Scientist: The target is the archaeal small ribosomal subunit protein uS17: MARDIGLNVPVPETDCSDVNCPFHGTLPVRGQVITGKVVSDKMTGSIVVQRDYLHFVRKYQRYEKRSSKIHAHNPPCLHARVGDMVSIAECRPISKTKTYVVVEVNRS

The starting nanobody, numbered sequentially along its chain, is: QVQLVESGGGLVQAGGSLRLSCAASGFDHIIEKDAWYRQAPGKEREWVAAIYPITGIIKYADSVKGRFTISRDNAKNTVYLQMNSLKPEDTAVYYCYVLSNRFYWGQGTQVTVSA

Modelled complex:
Amino acid sequence: MARDIGLNVPVPETDCSDVNCPFHGTLPVRGQVITGKVVSDKMTGSIVVQRDYLHFVRKYQRYEKRSSKIHAHNPPCLHARVGDMVSIAECRPISKTKTYVVVEVNRS
Amino acid sequence: QVQLVESGGGLVQAGGSLRLSCAASGFDHIIEKDAWYRQAPGKEREWVAAIYPITGIIKYADSVKGRFTISRDNAKNTVYLQMNSLKPEDTAVYYCYVLSNRFYWGQGTQVTVSA
Repeated sequence: MARDIGLNVPVPETDCSDVNCPFHGTLPVRGQVITGKVVSDKMTGSIVVQRDYLHFVRKYQRYEKRSSKIHAHNPPCLHARVGDMVSIAECRPISKTKTYVVVEVNRS
Repeated sequence: QVQLVESGGGLVQAGGSLRLSCAASGFDHIIEKDAWYRQAPGKEREWVAAIYPITGIIKYADSVKGRFTISRDNAKNTVYLQMNSLKPEDTAVYYCYVLSNRFYWGQGTQVTVSA
């Protein structure tokens, strides 16, 4: 039922019928995988992920912690909720602002 | 070249403790996540614990909460799993799992908890 998405990530415990699910639909994933905390799940099938990351500042030869918000597709089989930590993979644009999809969830 | 080297598995009596280690080397990207998974015979692989190094966030599966502790030594680039109050149901192969641009798995280390 769930297909191998080429990322060595465990498959979800449940099935879904979402065509934009990388495991149960046809959405290919590629590019980098990053992590963040879900800060909004207001829209069906979508989440907002807050990503804290390290940015190298060449002038000071140091890393600074920075933050951004990323819109990601939220497959029903993963059903990420506010407070969860997620891994999101780059995919083709599902919409203008949605170029990531959840591939792994660690519950709050 | 990326390498994950697990150690610390073995045989222990119920109520005992073990400490697993996973030494990571050869990563070209920042480590986003360290985690431990386990797989008992005849069962699906299950998540045990995760640490997110950038934020320091730590998460545990309900079955191990209060008994297991995940930690990281950033200087050694090594992640640990301290397993206390072990039960026979904790018997499994334990896998190190690292996200750094892609997911990487260790080879696994056997933990056996006897009654």

Every structure and effect here is a prediction, with no binding measurements involved.

What happens with L99F and N101M, both in the binder's CDR3?

Colleague: Predicted binding is about unchanged. L99 lies against target V33, and phenylalanine also reaches target T35. Methionine gives up N101's contact with target Q32 and its backbone hydrogen bond to target V33. Gains and losses may cancel, and the starting design remains the current lead.

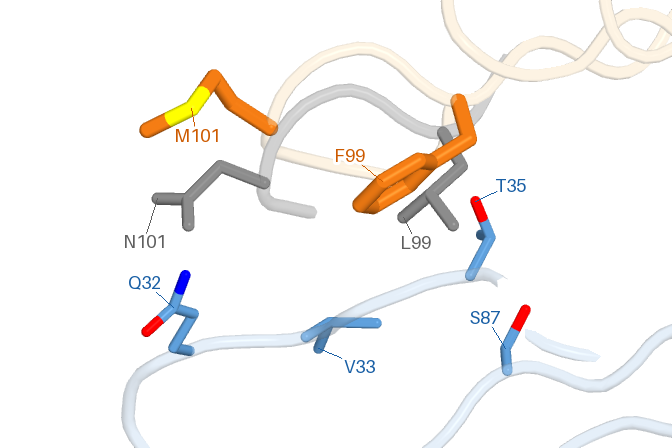
L99F and N101M near target Q32, V33 and T35, with old side chains gray, new ones orange and target residues blue. Only one of the repeated predictions is pictured each time, with dashes for its possible hydrogen bonds; the text counts only contacts that most of the models share.

Scientist: What about E32W in CDR1, with N101A?

Colleague: The pair is predicted to impair binding severely and is dropped. Binder E32 hydrogen-bonds to target T35 and forms a salt bridge with target R51, which bulky, neutral tryptophan cannot reproduce. That may be the cause, but the variant has no reliable bound arrangement to examine.

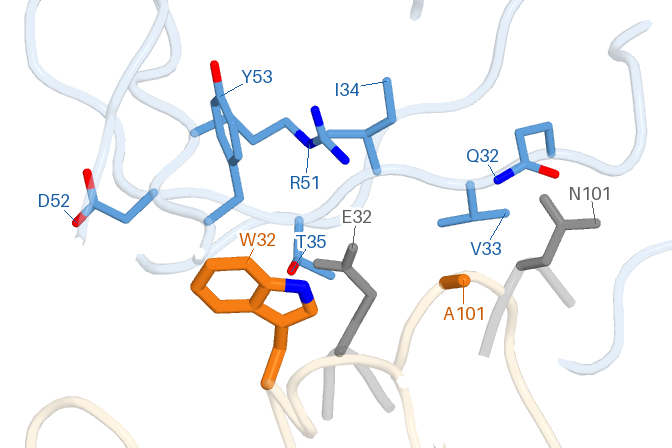
E32W and N101A near target V33, T35 and R51.

Scientist: And Y52W in CDR2, with F103S in CDR3?

Colleague: This step is predicted to improve binding and becomes the current lead. Y52 rests on target T35 and M85 and hydrogen-bonds to target N106. Tryptophan covers M85 and N106 and bonds to T35 instead. Serine abandons F103's contacts with target L7, N8, V9 and V33. The broader ring at 52 plausibly suits this partly polar surface, though neither substitution is tested alone.

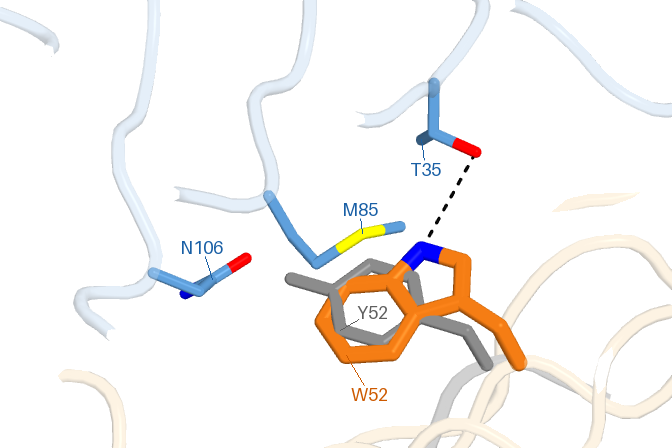
Y52W beside target T35, M85 and N106.

Scientist: How do I30L, I54V and I57V fare together?

Colleague: They are predicted to impair binding sharply, so none is kept. In CDR1, leucine loses I30's contacts with target L54 and Y63. In CDR2, I54 nestles against target D52, Y53, L54 and K65, whereas the shorter valine only grazes that patch. Binder V57 still meets target M85. Even conservative swaps seem able to loosen a hydrophobic fit.

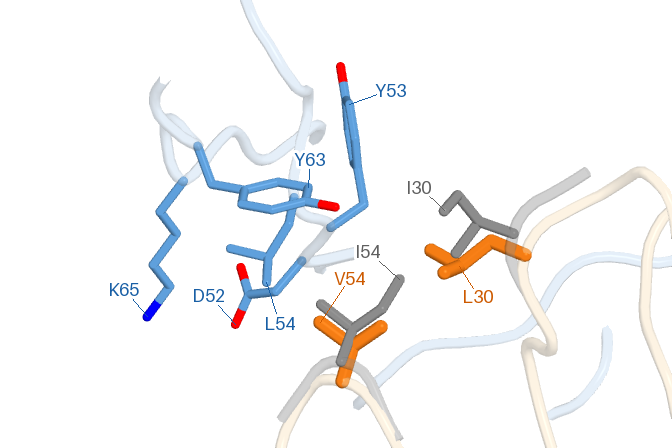
I54V and I30L near target D52, Y53, L54 and Y63.

Scientist: What do K33H in CDR1 and T55K in CDR2 do?

Colleague: A large loss of binding is predicted, and both are discarded. Binder K33 forms a salt bridge with target E104 and hydrogen bonds with target S87 and N106. Histidine is shorter and mostly uncharged, while lysine adds bulk where T55 touches target D52. Either could matter, since no dependable complex emerges.

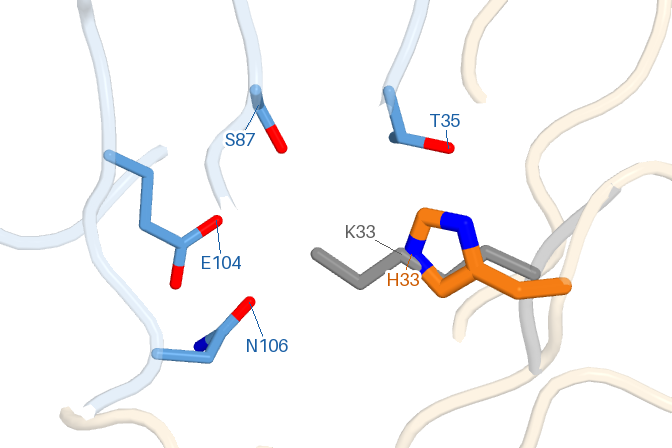
K33H near target S87, E104 and N106, with the variant laid onto the earlier design's pose.

Scientist: Where do I30E, T55A and S103I take us?

Colleague: To a new current lead, as they are predicted to improve binding. Binder S103 has no stable partner, but isoleucine settles against target N8 and V9. Alanine preserves T55's contact with target D52, and glutamate only brushes target L54 and Y63, where I30 sat closely. Restored nonpolar contact at 103 is a plausible contributor, but the credit cannot be divided.

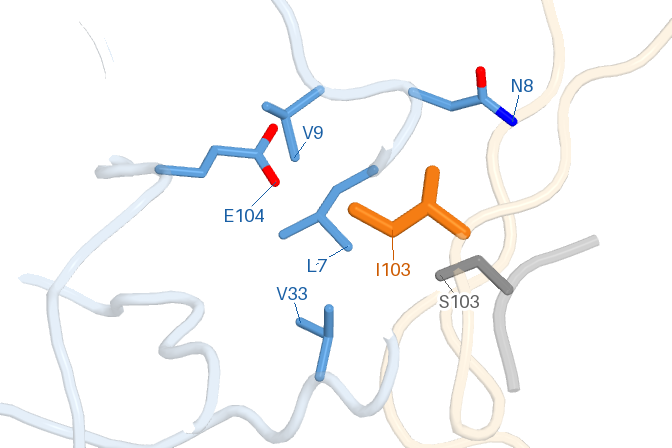
S103I near target N8, V9 and V33.

Scientist: What is the effect of I54M with N101S?

Colleague: These are predicted to impair binding, and the current lead stands. Methionine retains I54's contacts with target D52 and L54 but misses target Y53, and binder W52 loses its hydrogen bond to target T35. Serine keeps N101's backbone bond to target V33, so suspicion falls more on the flexible, unbranched methionine.

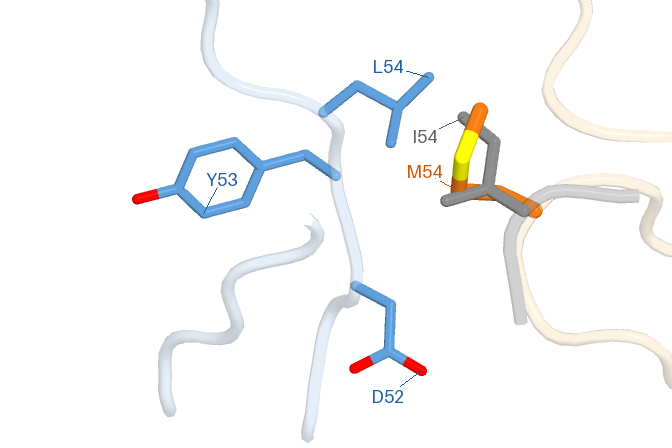
I54M beside target D52, Y53 and L54.

Scientist: Suppose we make A55G, L99H and N101D?

Colleague: Predicted binding is impaired, so they are set aside. Glycine lacks the methyl group that A55 rests against target D52. Histidine hydrogen-bonds to the backbone of target V33 but loses L99's contact with target T35, and aspartate forfeits N101's backbone bond to V33. The new polar contact apparently does not repay the losses.

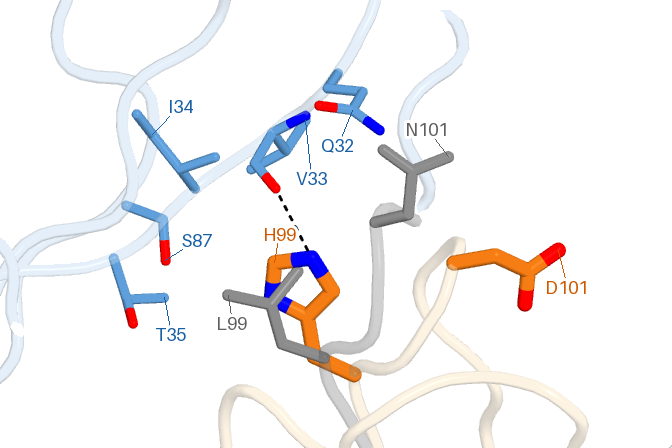
L99H and N101D near target Q32, V33 and T35.

Scientist: How about E30I, I54F and I103F?

Colleague: The combination is predicted to impair binding and is not kept. Binder position 30 stays marginal. F54 keeps target L54 and gains a backbone hydrogen bond to target K65, but loses I54's contacts with target D52 and Y53. F103 spreads well beyond I103's footprint, reaching target L7, V33 and E104 among others. That wider coverage may be outweighed by a poorer fit in CDR2.

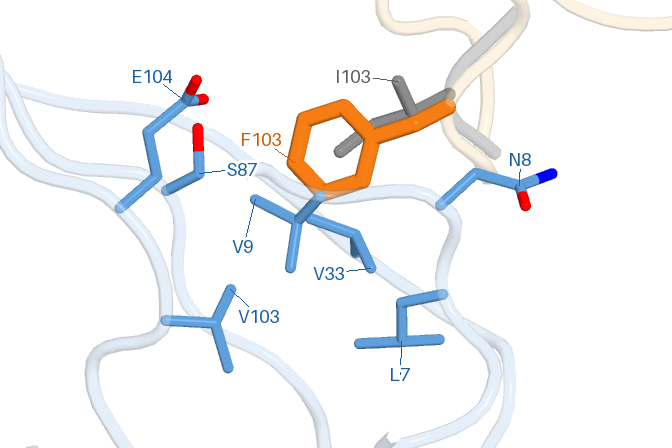
I103F near target L7, N8, V9, V33 and E104.

Scientist: And I57T by itself?

Colleague: It is predicted to leave binding much the same, and the current lead keeps isoleucine. Both side chains touch target M85. Threonine is also branched near the backbone, which may be enough to preserve the contact despite its added polarity.

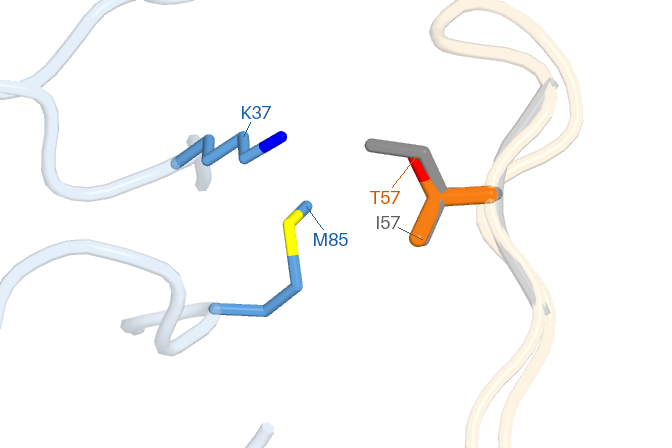
I57T near target K37 and M85.

Scientist: What comes of pairing E30I with I54G?

Colleague: The pairing is predicted to impair binding and goes no further. Binder I30 finds target Y53, where E30 only skimmed the surface nearby. Glycine, however, has no side chain to replace I54 against target D52, Y53 and L54, and binder A55 loses D52 too. Emptying that spot is the likelier cost.

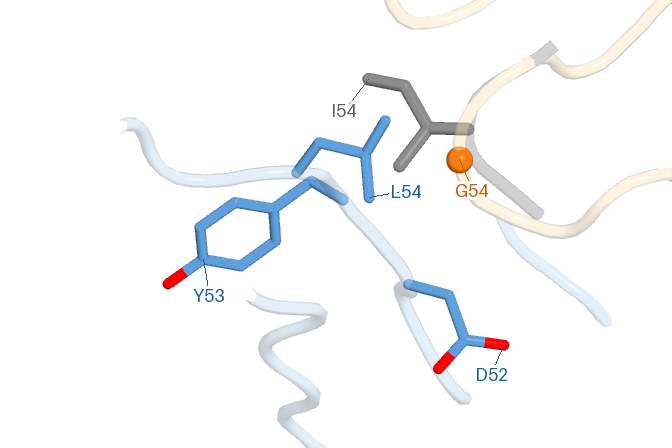
I54G beside target D52, Y53 and L54.

Scientist: What about I54P, Y97I and N101S?

Colleague: Impaired binding is predicted, leaving the current lead in place. Of I54's partners, proline keeps only target Y53, and it constrains the loop's backbone. In CDR3, isoleucine loses Y97's hydrogen bond and contact with target E104, while S101 maintains the backbone bond to target V33. The individual effects cannot be separated.

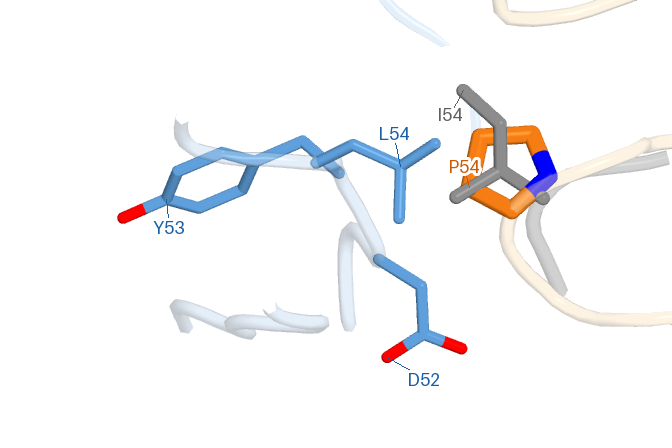
I54P beside target D52, Y53 and L54.

Scientist: How does CDR2 respond to W52S with I57Y?

Colleague: They are predicted to impair binding greatly, and neither is retained. Serine gives up W52's hydrogen bond to target T35 and its coverage of T35, M85 and N106. Tyrosine leaves I57's partner, target M85, for target K37. Together they vacate much of the surface around M85, which probably explains the loss.

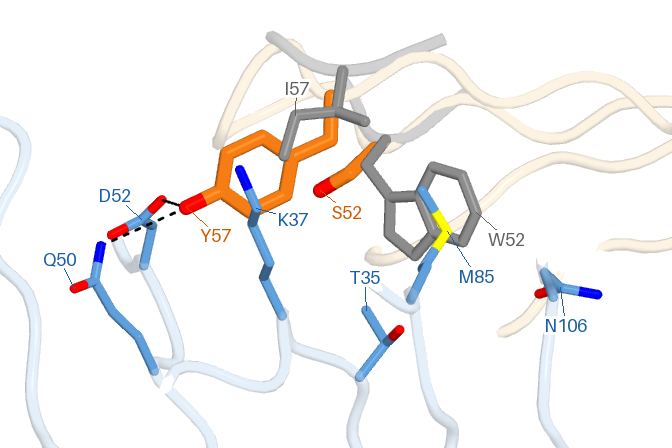
I57Y and W52S near target T35, K37, M85 and N106.

Scientist: What does Y97T do alone?

Colleague: It is predicted to improve binding and is carried forward as the current lead. Y97 touches and hydrogen-bonds to target E104, whereas threonine has no lasting target contact. Meanwhile binder Y37 closes against E104, binder K33 regains its bond to target S87, and framework R45 bonds to the backbone of target N8. Removing the ring may let neighbors settle. The earlier Y97I variant shows similar shifts at K33 and Y37, but I54P may mask any benefit there.

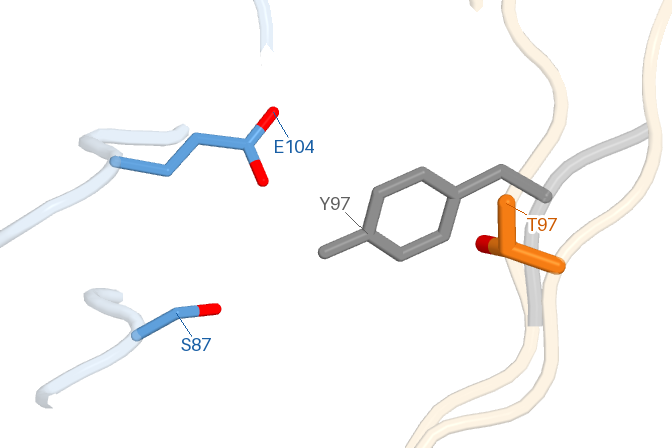
Y97T near target S87 and E104.

Scientist: And I54Q with R102Y in CDR3?

Colleague: This step is predicted to impair binding, so the current lead is unchanged. Tyrosine lies against target G31 and Q32, where R102 hardly reaches the target. Polar glutamine, though, loses I54's close fit with target D52, Y53 and L54, which may outweigh that gain.

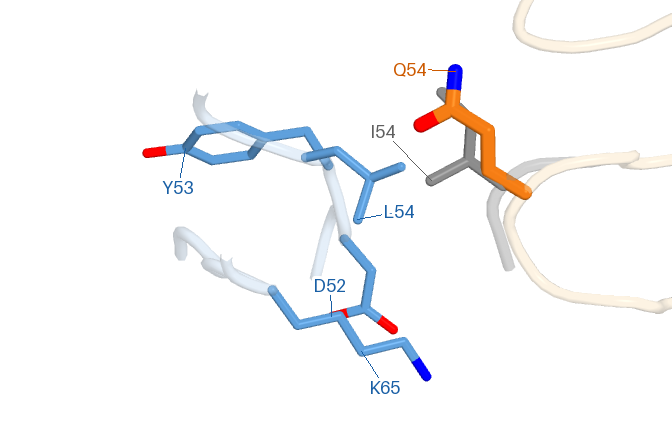
I54Q near target D52, Y53, L54 and K65.

Scientist: What happens with W52Y, A55T and I103F?

Colleague: These reversions are predicted to impair binding markedly and are dropped. Tyrosine trades W52's hydrogen bond to target T35 for one to target N106, T55 still touches target D52, and F103 adds target V9 to I103's contact with V33. Binder R45 loses its bond to target N8, and binder L99 loses target I34. Such modest shifts do not fully explain so large an effect.

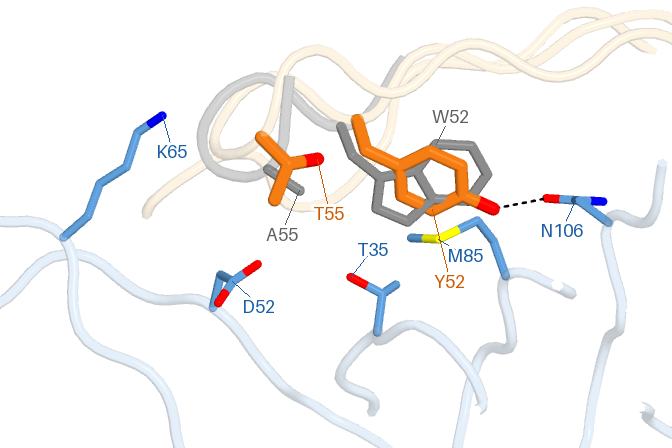
W52Y and A55T near target T35, D52, M85 and N106.

Scientist: Which design is best overall?

Colleague: The one from the Y97T step, carrying I30E, Y52W, T55A, Y97T and F103I relative to the start. It is predicted to bind far better than the starting nanobody, with a confidently modelled interface.

Its sequence is: QVQLVESGGGLVQAGGSLRLSCAASGFDHEIEKDAWYRQAPGKEREWVAAIWPIAGIIKYADSVKGRFTISRDNAKNTVYLQMNSLKPEDTAVYYCTVLSNRIYWGQGTQVTVSA

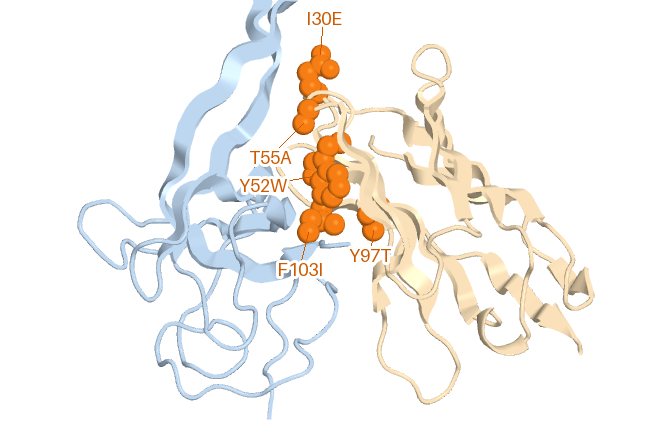
The final complex, with the target pale blue, the binder pale orange and side chains that differ from the start as orange spheres.

Scientist: So what does this target want from a binder?

Colleague: The predictions favor a CDR2 that fits closely, with tryptophan at 52 over target T35, M85 and N106, and isoleucine at 54 against target D52, Y53 and L54. Every variant replacing I54 fares worse, though each carries other substitutions. Alanine suffices at 55, and isoleucine or threonine at 57.

They also favor complementary charges, with binder E32 facing target R51 and binder K33 facing target E104, supported by framework Y37. In CDR3, nonpolar L99 and I103 cover target V33, N101 pairs with its backbone, and position 97 does better with a small threonine than with tyrosine. Framework W47 meets target N106, while binder R45 and W105 hold the target's backbone at N8 and L7.

The predictions argue against disturbing the salt bridges, shrinking 52 or reshaping 54. They also discourage adding bulk merely for coverage, since phenylalanine at 103 reaches more of the target, yet neither variant that restores it gains in predicted binding.